Biochemist: How does this 82-residue minibinder sit on its target, ribosomal RNA large subunit methyltransferase H from Erythrobacter litoralis?

Target: MLLHIIARGKIARSPEEELVTRYEKRLTWPVKLTELPETGGRIPDPQTPFKTVLLDERGKDLSSHRLARQLERWRDDGMRETRFVLGAADGHAQEERAEADLLLAFGSATWPHLLARAMLMEQLYRATSILAGHPYHRAG

Starting design: SRADRRYLRRLERGFREFMEVARLFLSPEDEREAAAEAESDEDDEPEEDPFASEAEDRRALFFAGMVMFLRMIRRAREAVAQ

Modelled complex:
């Protein structure tokens, strides 16, 4: 199942880009990063069937284990792609939130816009490592 | 150059925003250690700890991020001074 990160805003020549790269190299699942401008841009067509996850502060704060179970269920249900959408600095439209399959948050803190992309990549690495039985993640 | 100064200001603003969150996870000792490590340009990847908790891994992410910001700010300041 493809993990497709779709993020608004340029990250090039930033420390956050280096963090993203560190965890991307470790992912064993297929991953794609699509960078869009702050507004507009063409969103690529998904592989079907697919699921959409929005990163939103009003979302569920899932542990890496619960995120892993969600990805496992979707993979086992035959999803070809899971999209992880990071909005512009001002967040997502109400229509986008209403149509998403999951709203995801990383704790109660508000994350700087570019750091959220690095946080997501680290969480995807932990979740996929749990499913592989990799020793990277342990409970607690 | 003007472009170099704009880039430096962007990095410095990014660092302030980063540290507002990072201080929730880094102790003052962690910050001192990260600043000391940032004085070198050595390209060390953090060693994996197979027994690290989720919290320990989160702290390691913020520690690495602080080191990267400080190294990049130092390099950008050097570029402005030329």
């Amino acid at each position: 199942m493809l993990l497709h990160i779709i993020a608004r805003g340029k990250i090039a020549r930033s420390p956050e880009e280096e963090l993203v790269t560190r965890y991307e190299k470790r992912l064993t699942w297929p991953v794609k990063l699509t960078e869009l401008p702050e507004t507009g841009g063409r969103i690529p067509d998904p592989q079907t069937p697919f699921k959409t996850v929005l990163l939103d502060e009003r979302g569920k704060d899932l542990s890496s284990h619960r995120l892993a179970r969600q990805l496992e269920r979707w993979r086992d249900d035959g999803m070809r792609e899971t999209r992880f959408v990071l909005g512009a600095a001002d967040g997502h439209a109400q229509e986008e939130r209403a149509e998403a399959d999951l709203l995801l948050a990383f704790g109660s803190a508000t994350w700087p816009h570019l750091l959220a992309r690095a946080m997501l990549m680290e969480q995807l690495y932990r979740a996929t490592s749990i499913l592989a039985g990799h020793p990277y993640h342990r409970a607690g | 150059s003007r472009a170099d100064r704009r880039y430096l200001r962007r990095l410095e603003r990014g660092f302030r925003e980063f540290m507002e969150v990072a201080r929730l996870f880094l102790s003052p000792e962690d910050e001192r250690e990260a600043a000391a490590e940032a004085e070198s340009d050595e390209d060390d990847e953090p060693e994996e700890d197979p027994f690290a908790s989720e919290a320990e891994d989160r702290r390691a992410l913020f520690f690495a991020g602080m080191v990267m910001f400080l190294r990049m700010i130092r390099r950008a300041r050097e570029a402005v001074a030329q």

Structural biologist: Every structure and binding effect here is a prediction, and none is an experimental finding. The binder's first helix lays Phe18, Val21 and Phe25 against target Trp111, Pro112 and Leu115. Its third helix runs from target Ser64 and Arg126 across to Pro15, while the preceding loop reaches target Arg26 and Tyr125. This design is the running best until a variant beats it, and only then are substitutions carried forward.

Biochemist: Does glutamine in place of binder Pro50 favour or disfavour binding?

Structural biologist: It is predicted to disfavour binding. Pro50 sits in the loop against target Pro135, and with glutamine the binder cannot be placed reliably. Proline restricts the backbone, so it may help shape this loop.

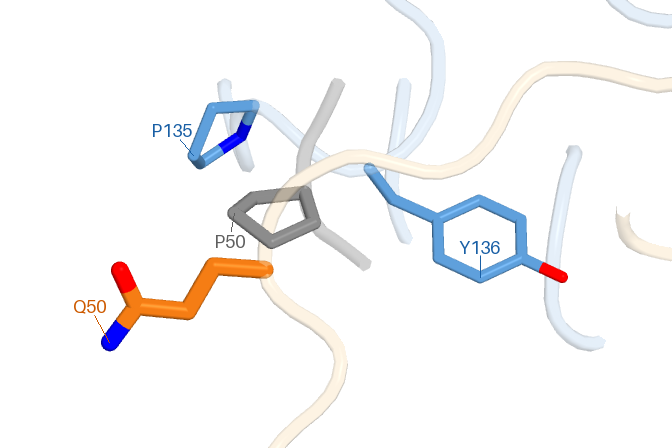
Glutamine in place of Pro50 near target Pro135 and Tyr136, with the old side chain gray, the new one orange and target residues blue. Only one of the repeated predictions is pictured each time, with dashes for its possible hydrogen bonds; some don't hold up in repeat predictions, and the text doesn't count them.

Biochemist: Would phenylalanine in place of Glu17, with valine in place of Gly65, raise or lower binding?

Structural biologist: Neither; predicted binding stays about the same. In the first helix, Phe17 rests on target Pro112, which glutamate only grazes. In the third, position 65 trades a faint contact with target Leu19 for faint ones with Tyr23 and Glu122. The binder sits differently, to no advantage.

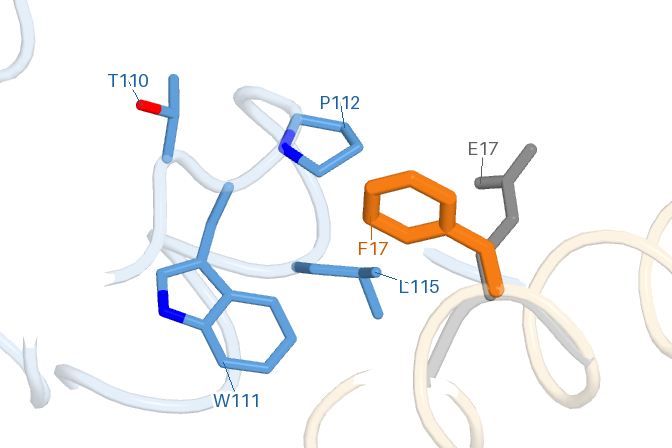
Phenylalanine in place of Glu17 near target Trp111 and Pro112, with the old binder overlaid on the new pose.

Biochemist: Choose a label for leucine in place of Phe18 with arginine in place of Glu56: beneficial, detrimental or neutral.

Structural biologist: Detrimental, with a large predicted loss. Phe18 leans on target Leu115, whereas Glu56, in the third helix, has no lasting partner. The variant has no dependable pose. Losing the aromatic ring is a plausible cause, but the charge reversal could also contribute.

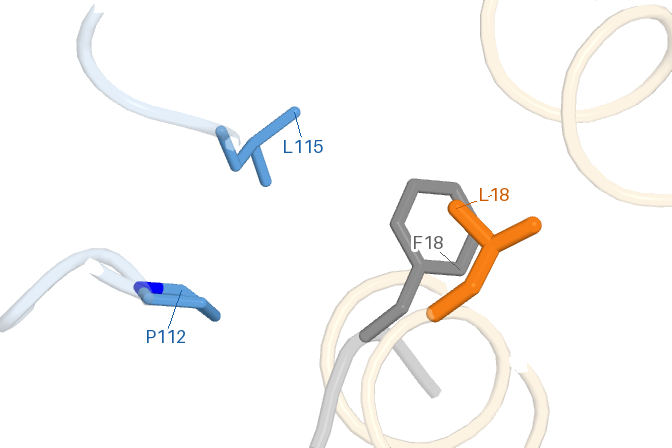
Leucine in place of Phe18 near target Pro112 and Leu115, with the variant overlaid on the earlier pose.

Biochemist: Is arginine in place of Glu17 worth it?

Structural biologist: Probably not; binding is predicted to fall. Glu17 only brushes target Pro112, and the arginine variant gives no trustworthy placement, so the contacts leave this loss unexplained.

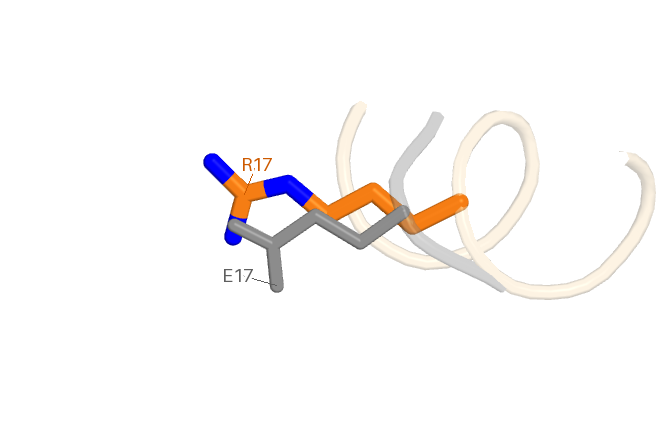
Arginine in place of Glu17, with no target residue close enough to draw.

Biochemist: Do asparagine in place of Asp49 and arginine in place of Glu54 favour or disfavour binding?

Structural biologist: They strongly disfavour it in the prediction. Loop residue Asp49 hardly reaches target Tyr136, but Glu54, early in the third helix, hydrogen-bonds to target Ser64 and lies against Arg126. No convincing pose remains. Repulsion between two arginines is a reasonable suspicion, though the substitutions are not separated.

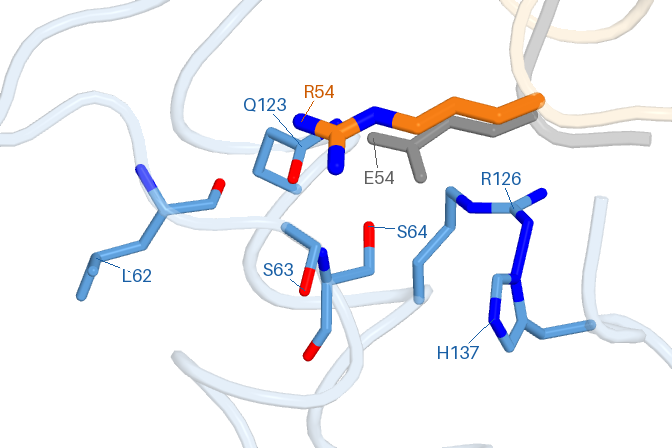
Arginine in place of Glu54 near target Ser64 and Arg126, with the variant overlaid on the earlier pose.

Biochemist: Relative to the running best, would leucine in place of Ala64 raise or lower binding?

Structural biologist: Neither; little change is expected. This third-helix alanine just reaches target Leu19, while leucine meets target Pro15, Glu16, Leu19 and Leu115. The pose also changes, so the added packing may merely replace a fit lost elsewhere.

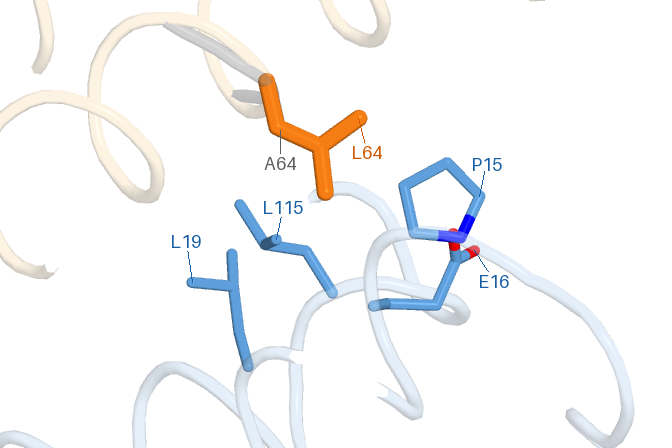
Leucine in place of Ala64 near target Pro15, Glu16, Leu19 and Leu115, with the old binder overlaid on the new pose.

Biochemist: Is tyrosine in place of Phe69 beneficial, detrimental or neutral?

Structural biologist: Beneficial, with a large predicted gain, and it joins the running best. The ring, on the third helix, still lies against target Pro15 and Glu16, and its new hydroxyl hydrogen-bonds to Glu16. Adding a polar partner while preserving the packing probably explains the gain. Elsewhere, binder Val21 picks up target Leu115, and binder Leu11 leaves target Pro15.

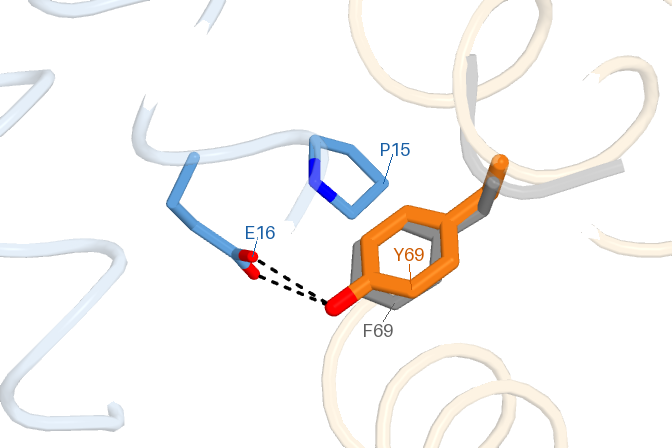
Tyrosine in place of Phe69 beside target Pro15 and Glu16.

Biochemist: What about methionine in place of Glu54? Worth it?

Structural biologist: Probably not; predicted binding falls sharply. In the running best, Glu54 hydrogen-bonds to both the backbone and side chain of target Ser64 and forms a salt bridge with Arg126. Methionine only skims that serine, and binder Glu48 also loses its links to target Arg26 and Tyr125. The site appears to need a carboxylate, which accepts hydrogen bonds and complements the arginine's charge.

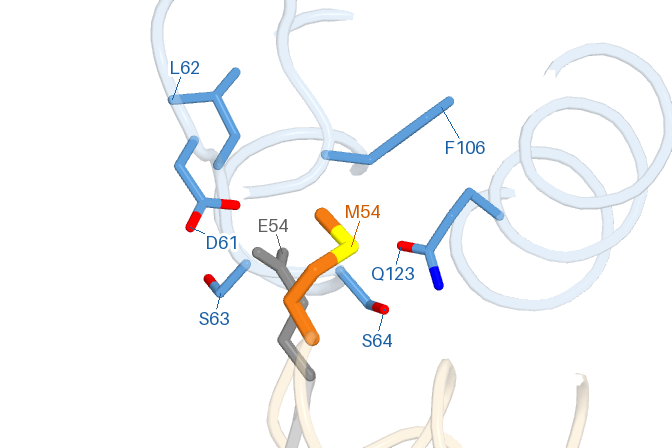
Methionine in place of Glu54 near target Ser63 and Ser64, with the old binder overlaid on the new pose.

Biochemist: Do aspartate in place of Glu54 and alanine in place of Asp57 favour or disfavour binding?

Structural biologist: They are predicted to do neither, so both are left behind. The shorter acid keeps the bonds to target Ser64 and Arg126. One helical turn along, Ala57 rests against that arginine, giving up a salt bridge but removing a negative charge near target Glu122. The loop contacts also shift. Both substitutions could be harmless, or their effects could cancel.

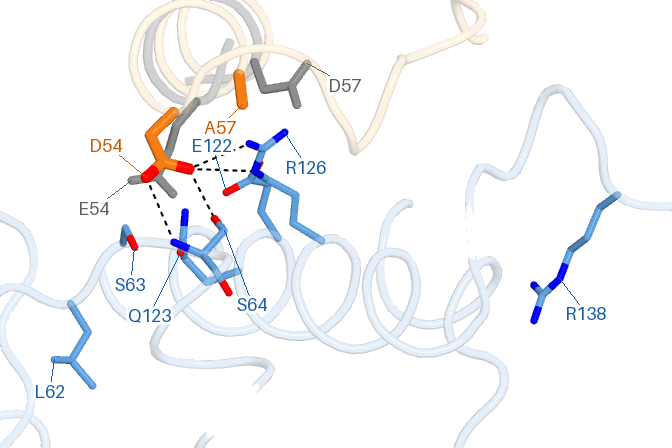
Aspartate in place of Glu54 and alanine in place of Asp57 near target Ser64, Glu122 and Arg126.

Biochemist: Would proline in place of Glu48 raise or lower binding?

Structural biologist: Raise it, by the prediction, and Pro48 is carried forward. Glutamate's salt bridge to target Arg26 and hydrogen bond to Tyr125 go, but proline still lies against the arginine. The backbone of binder Pro46 now hydrogen-bonds to target Arg26, and binder Glu54 to target Gln123. A stiffer loop may more than repay the lost bonds.

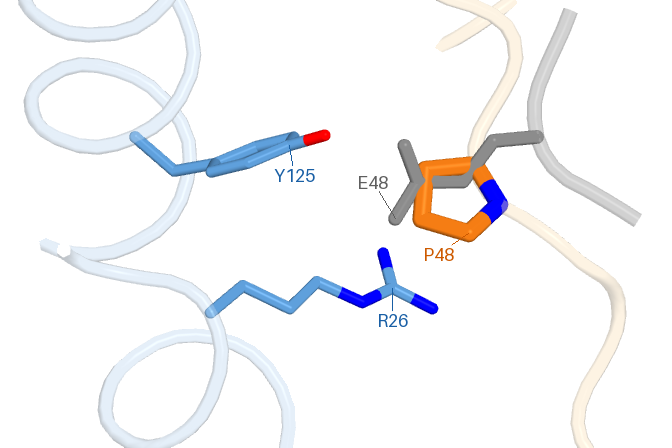
Proline in place of Glu48 beside target Arg26 and Tyr125.

Biochemist: Which label fits alanine in place of Asp57 on its own: beneficial, detrimental or neutral?

Structural biologist: Beneficial, as modelled, and it enters the running best. Alanine again exchanges the salt bridge to target Arg126 for packing, and relief from repulsion by target Glu122 probably outweighs the cost. Binder Glu47 also takes over from Glu45 in pairing with target Arg26. The earlier neutral pair may reflect a penalty from Asp54, or the different loop.

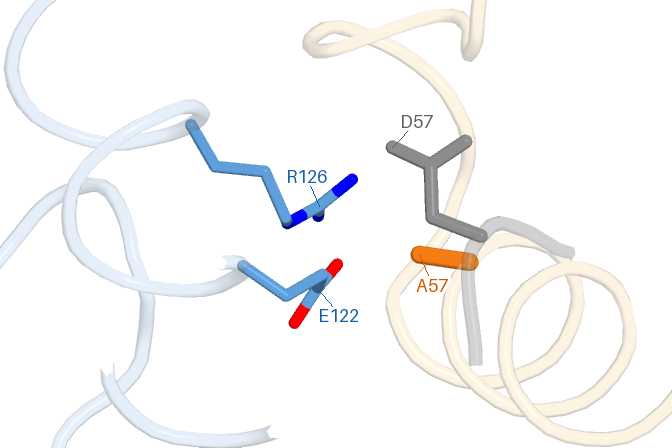
Alanine in place of Asp57 beside target Glu122 and Arg126.

Biochemist: Is tyrosine in place of Arg58 worth making?

Structural biologist: Probably not; weaker binding is expected. This third-helix arginine lightly touches target Trp111, Met119 and Gln123. Tyrosine settles onto the methionine, but binder Glu54 loses its hydrogen bond to the backbone of target Ser64. The ring may gain its contact by disturbing a more valuable one.

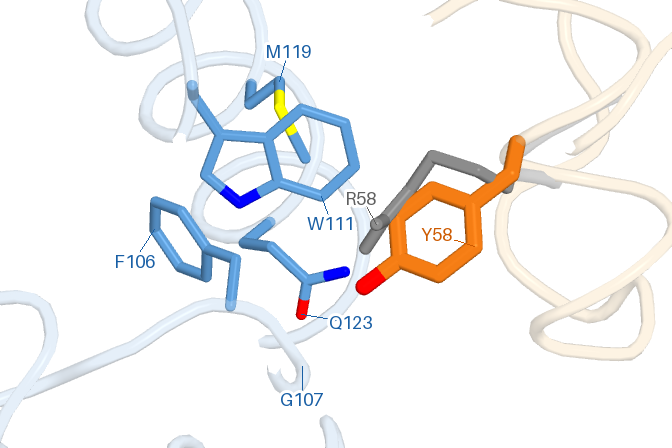
Tyrosine in place of Arg58 near target Trp111, Met119 and Gln123.

Biochemist: Do tyrosine in place of Met68 and alanine in place of Arg75 favour or disfavour binding?

Structural biologist: Neither, according to the prediction. Both lie in the third helix. Tyrosine covers target Pro15, Glu18 and Leu19 just as methionine does, and position 75 makes no persistent contact either way. Binder Leu61 gains target Leu19 without evident benefit.

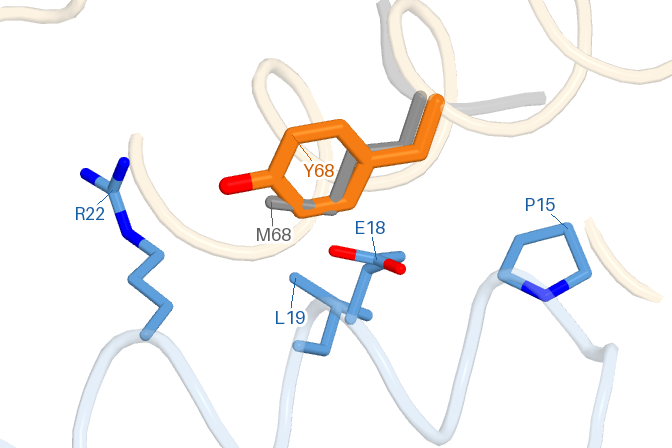
Tyrosine in place of Met68 near target Pro15, Glu18, Leu19 and Arg22.

Biochemist: Would valine in place of Phe62 raise or lower binding?

Structural biologist: Neither; computed binding is about level. Phe62, in the third helix, presses on target Trp111 and Leu115, while valine scarcely reaches the tryptophan. Binder Arg58 now lies against target Phe106 and Trp111, which may compensate.

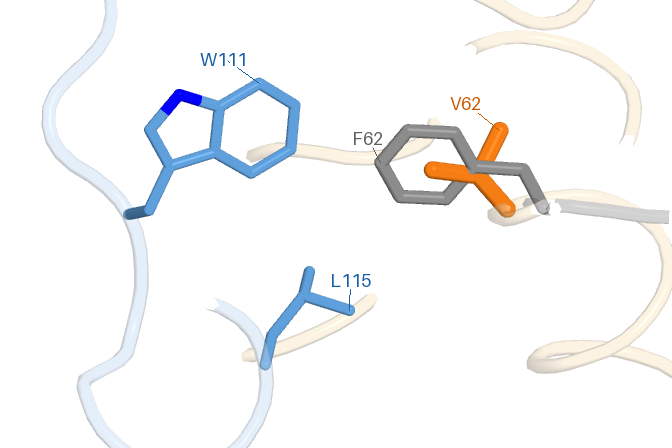
Valine in place of Phe62 near target Trp111 and Leu115.

Biochemist: How would you label methionine in place of Pro50 with valine in place of Phe51?

Structural biologist: Detrimental, by a wide predicted margin. By now Pro50 nestles against target Tyr125, Arg126 and Ser129, its backbone hydrogen-bonded to the arginine, and binder Phe51 covers target Ser129 and Ile130. In the variant, Met50 just grazes target Tyr136, and Val51 moves to target Pro135 and Arg138. The loop seems displaced from a better seat, despite new backbone bonds from binder Ala52. Neither substitution can be blamed alone.

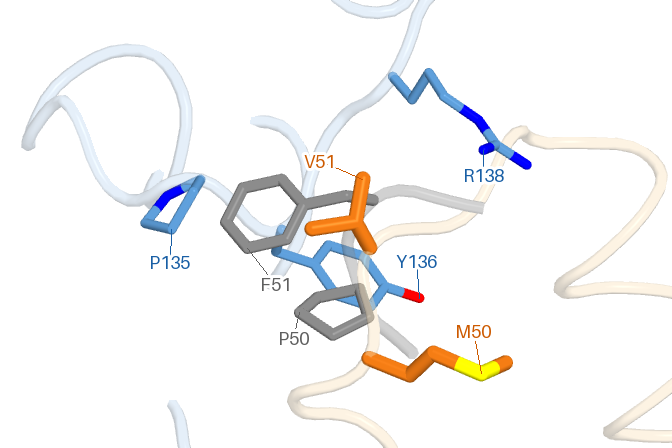
Methionine in place of Pro50 and valine in place of Phe51 near target Pro135, Tyr136 and Arg138, with the old binder overlaid on the new pose.

Biochemist: Is phenylalanine in place of Tyr7 worthwhile?

Structural biologist: Not for binding; no real change is expected. This first-helix ring stays against target Arg13 but loses the hydrogen bond to its backbone. That hydroxyl apparently matters much less than the one on binder Tyr69.

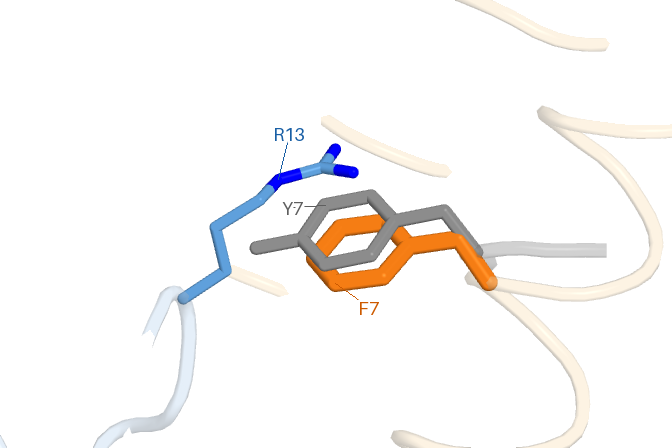
Phenylalanine in place of Tyr7 beside target Arg13.

Biochemist: Does isoleucine in place of Met68 favour or disfavour binding?

Structural biologist: It is predicted to do neither. Isoleucine keeps the contacts with target Pro15, Glu18 and Leu19. Together with the tyrosine variant, that suggests a patch that accepts bulky side chains of several shapes.

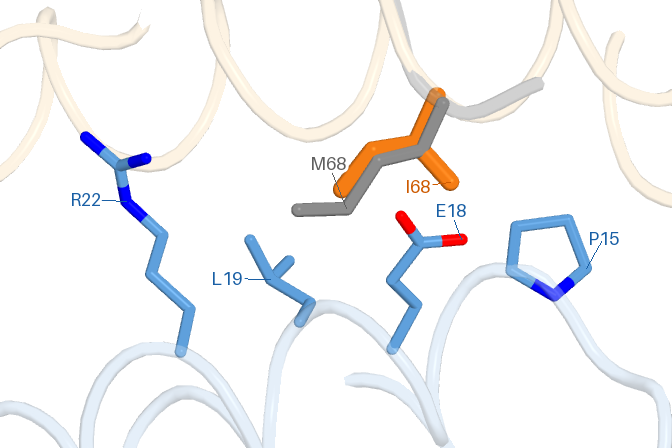
Isoleucine in place of Met68 near target Pro15, Glu18, Leu19 and Arg22.

Biochemist: Would phenylalanine in place of Leu61, with leucine in place of Phe62, raise or lower binding?

Structural biologist: Raise it, the prediction says, and both are kept. In the middle of the third helix, Leu61 touches target Tyr23, Met119 and Glu122; phenylalanine adds target Leu19, Leu115 and Ala118. Binder Leu62 gives up target Leu115 but keeps Trp111, which binder Arg58 now also rests on. Fuller filling of this largely hydrophobic surface is a plausible reason, though the credit belongs to the pair.

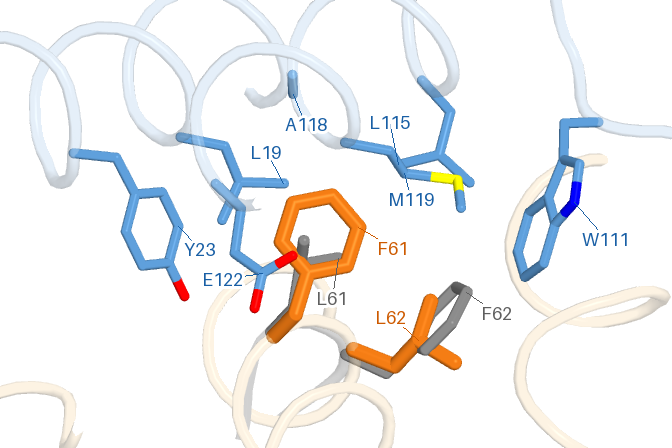
Phenylalanine in place of Leu61 and leucine in place of Phe62 near target Leu19, Tyr23, Trp111, Leu115 and Met119.

Biochemist: Is phenylalanine in place of Tyr7 with leucine in place of Phe51 worth it?

Structural biologist: Not for binding, which is expected to stay about level. Position 7 again loses its hydrogen bond to target Arg13. Binder Phe51 spans target Ser129, Ile130, His134 and His137, while leucine keeps only His137. The contacts don't explain why that costs so little.

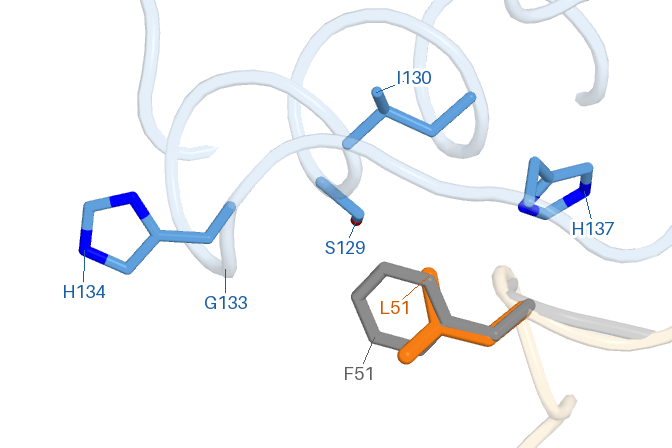
Leucine in place of Phe51 near target Ser129, Ile130, His134 and His137.

Biochemist: Which design is best overall?

Structural biologist: The one carrying Pro48, Ala57, Phe61, Leu62 and Tyr69. It is predicted to bind far better than the start, and its interface is modelled with confidence.

Final design: SRADRRYLRRLERGFREFMEVARLFLSPEDEREAAAEAESDEDDEPEPDPFASEAEARRAFLFAGMVMYLRMIRRAREAVAQ

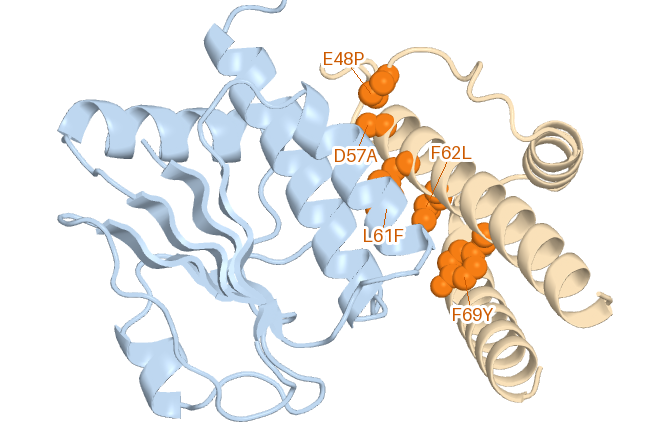
The whole final complex, with the target pale blue, the binder pale orange and side chains that differ from the start as orange spheres.

Biochemist: So what does this target want from a binder?

Structural biologist: The predictions favour a hydrophobic centre between two polar anchors. One anchor is an acid at binder position 54, meeting target Ser64 and Arg126; the other is tyrosine at 69, hydrogen-bonded to target Glu16. Between them, binder Phe61 paired with Leu62 covers the surface around target Met119 and Trp111, flanked by binder Phe18, Val21 and Phe25. They also favour prolines at 48 and 50 in the loop, and a small, uncharged residue at 57. Binder positions 7, 62 and 68 tolerate some variation.

The predictions argue against losing the acid at 54, putting an acid at 57 beside target Glu122, replacing binder Pro50, or introducing arginine at 17 or tyrosine at 58. Shrinking binder Phe18 while making 56 positive is also disfavoured. Added packing seems useful only when the anchors stay in place.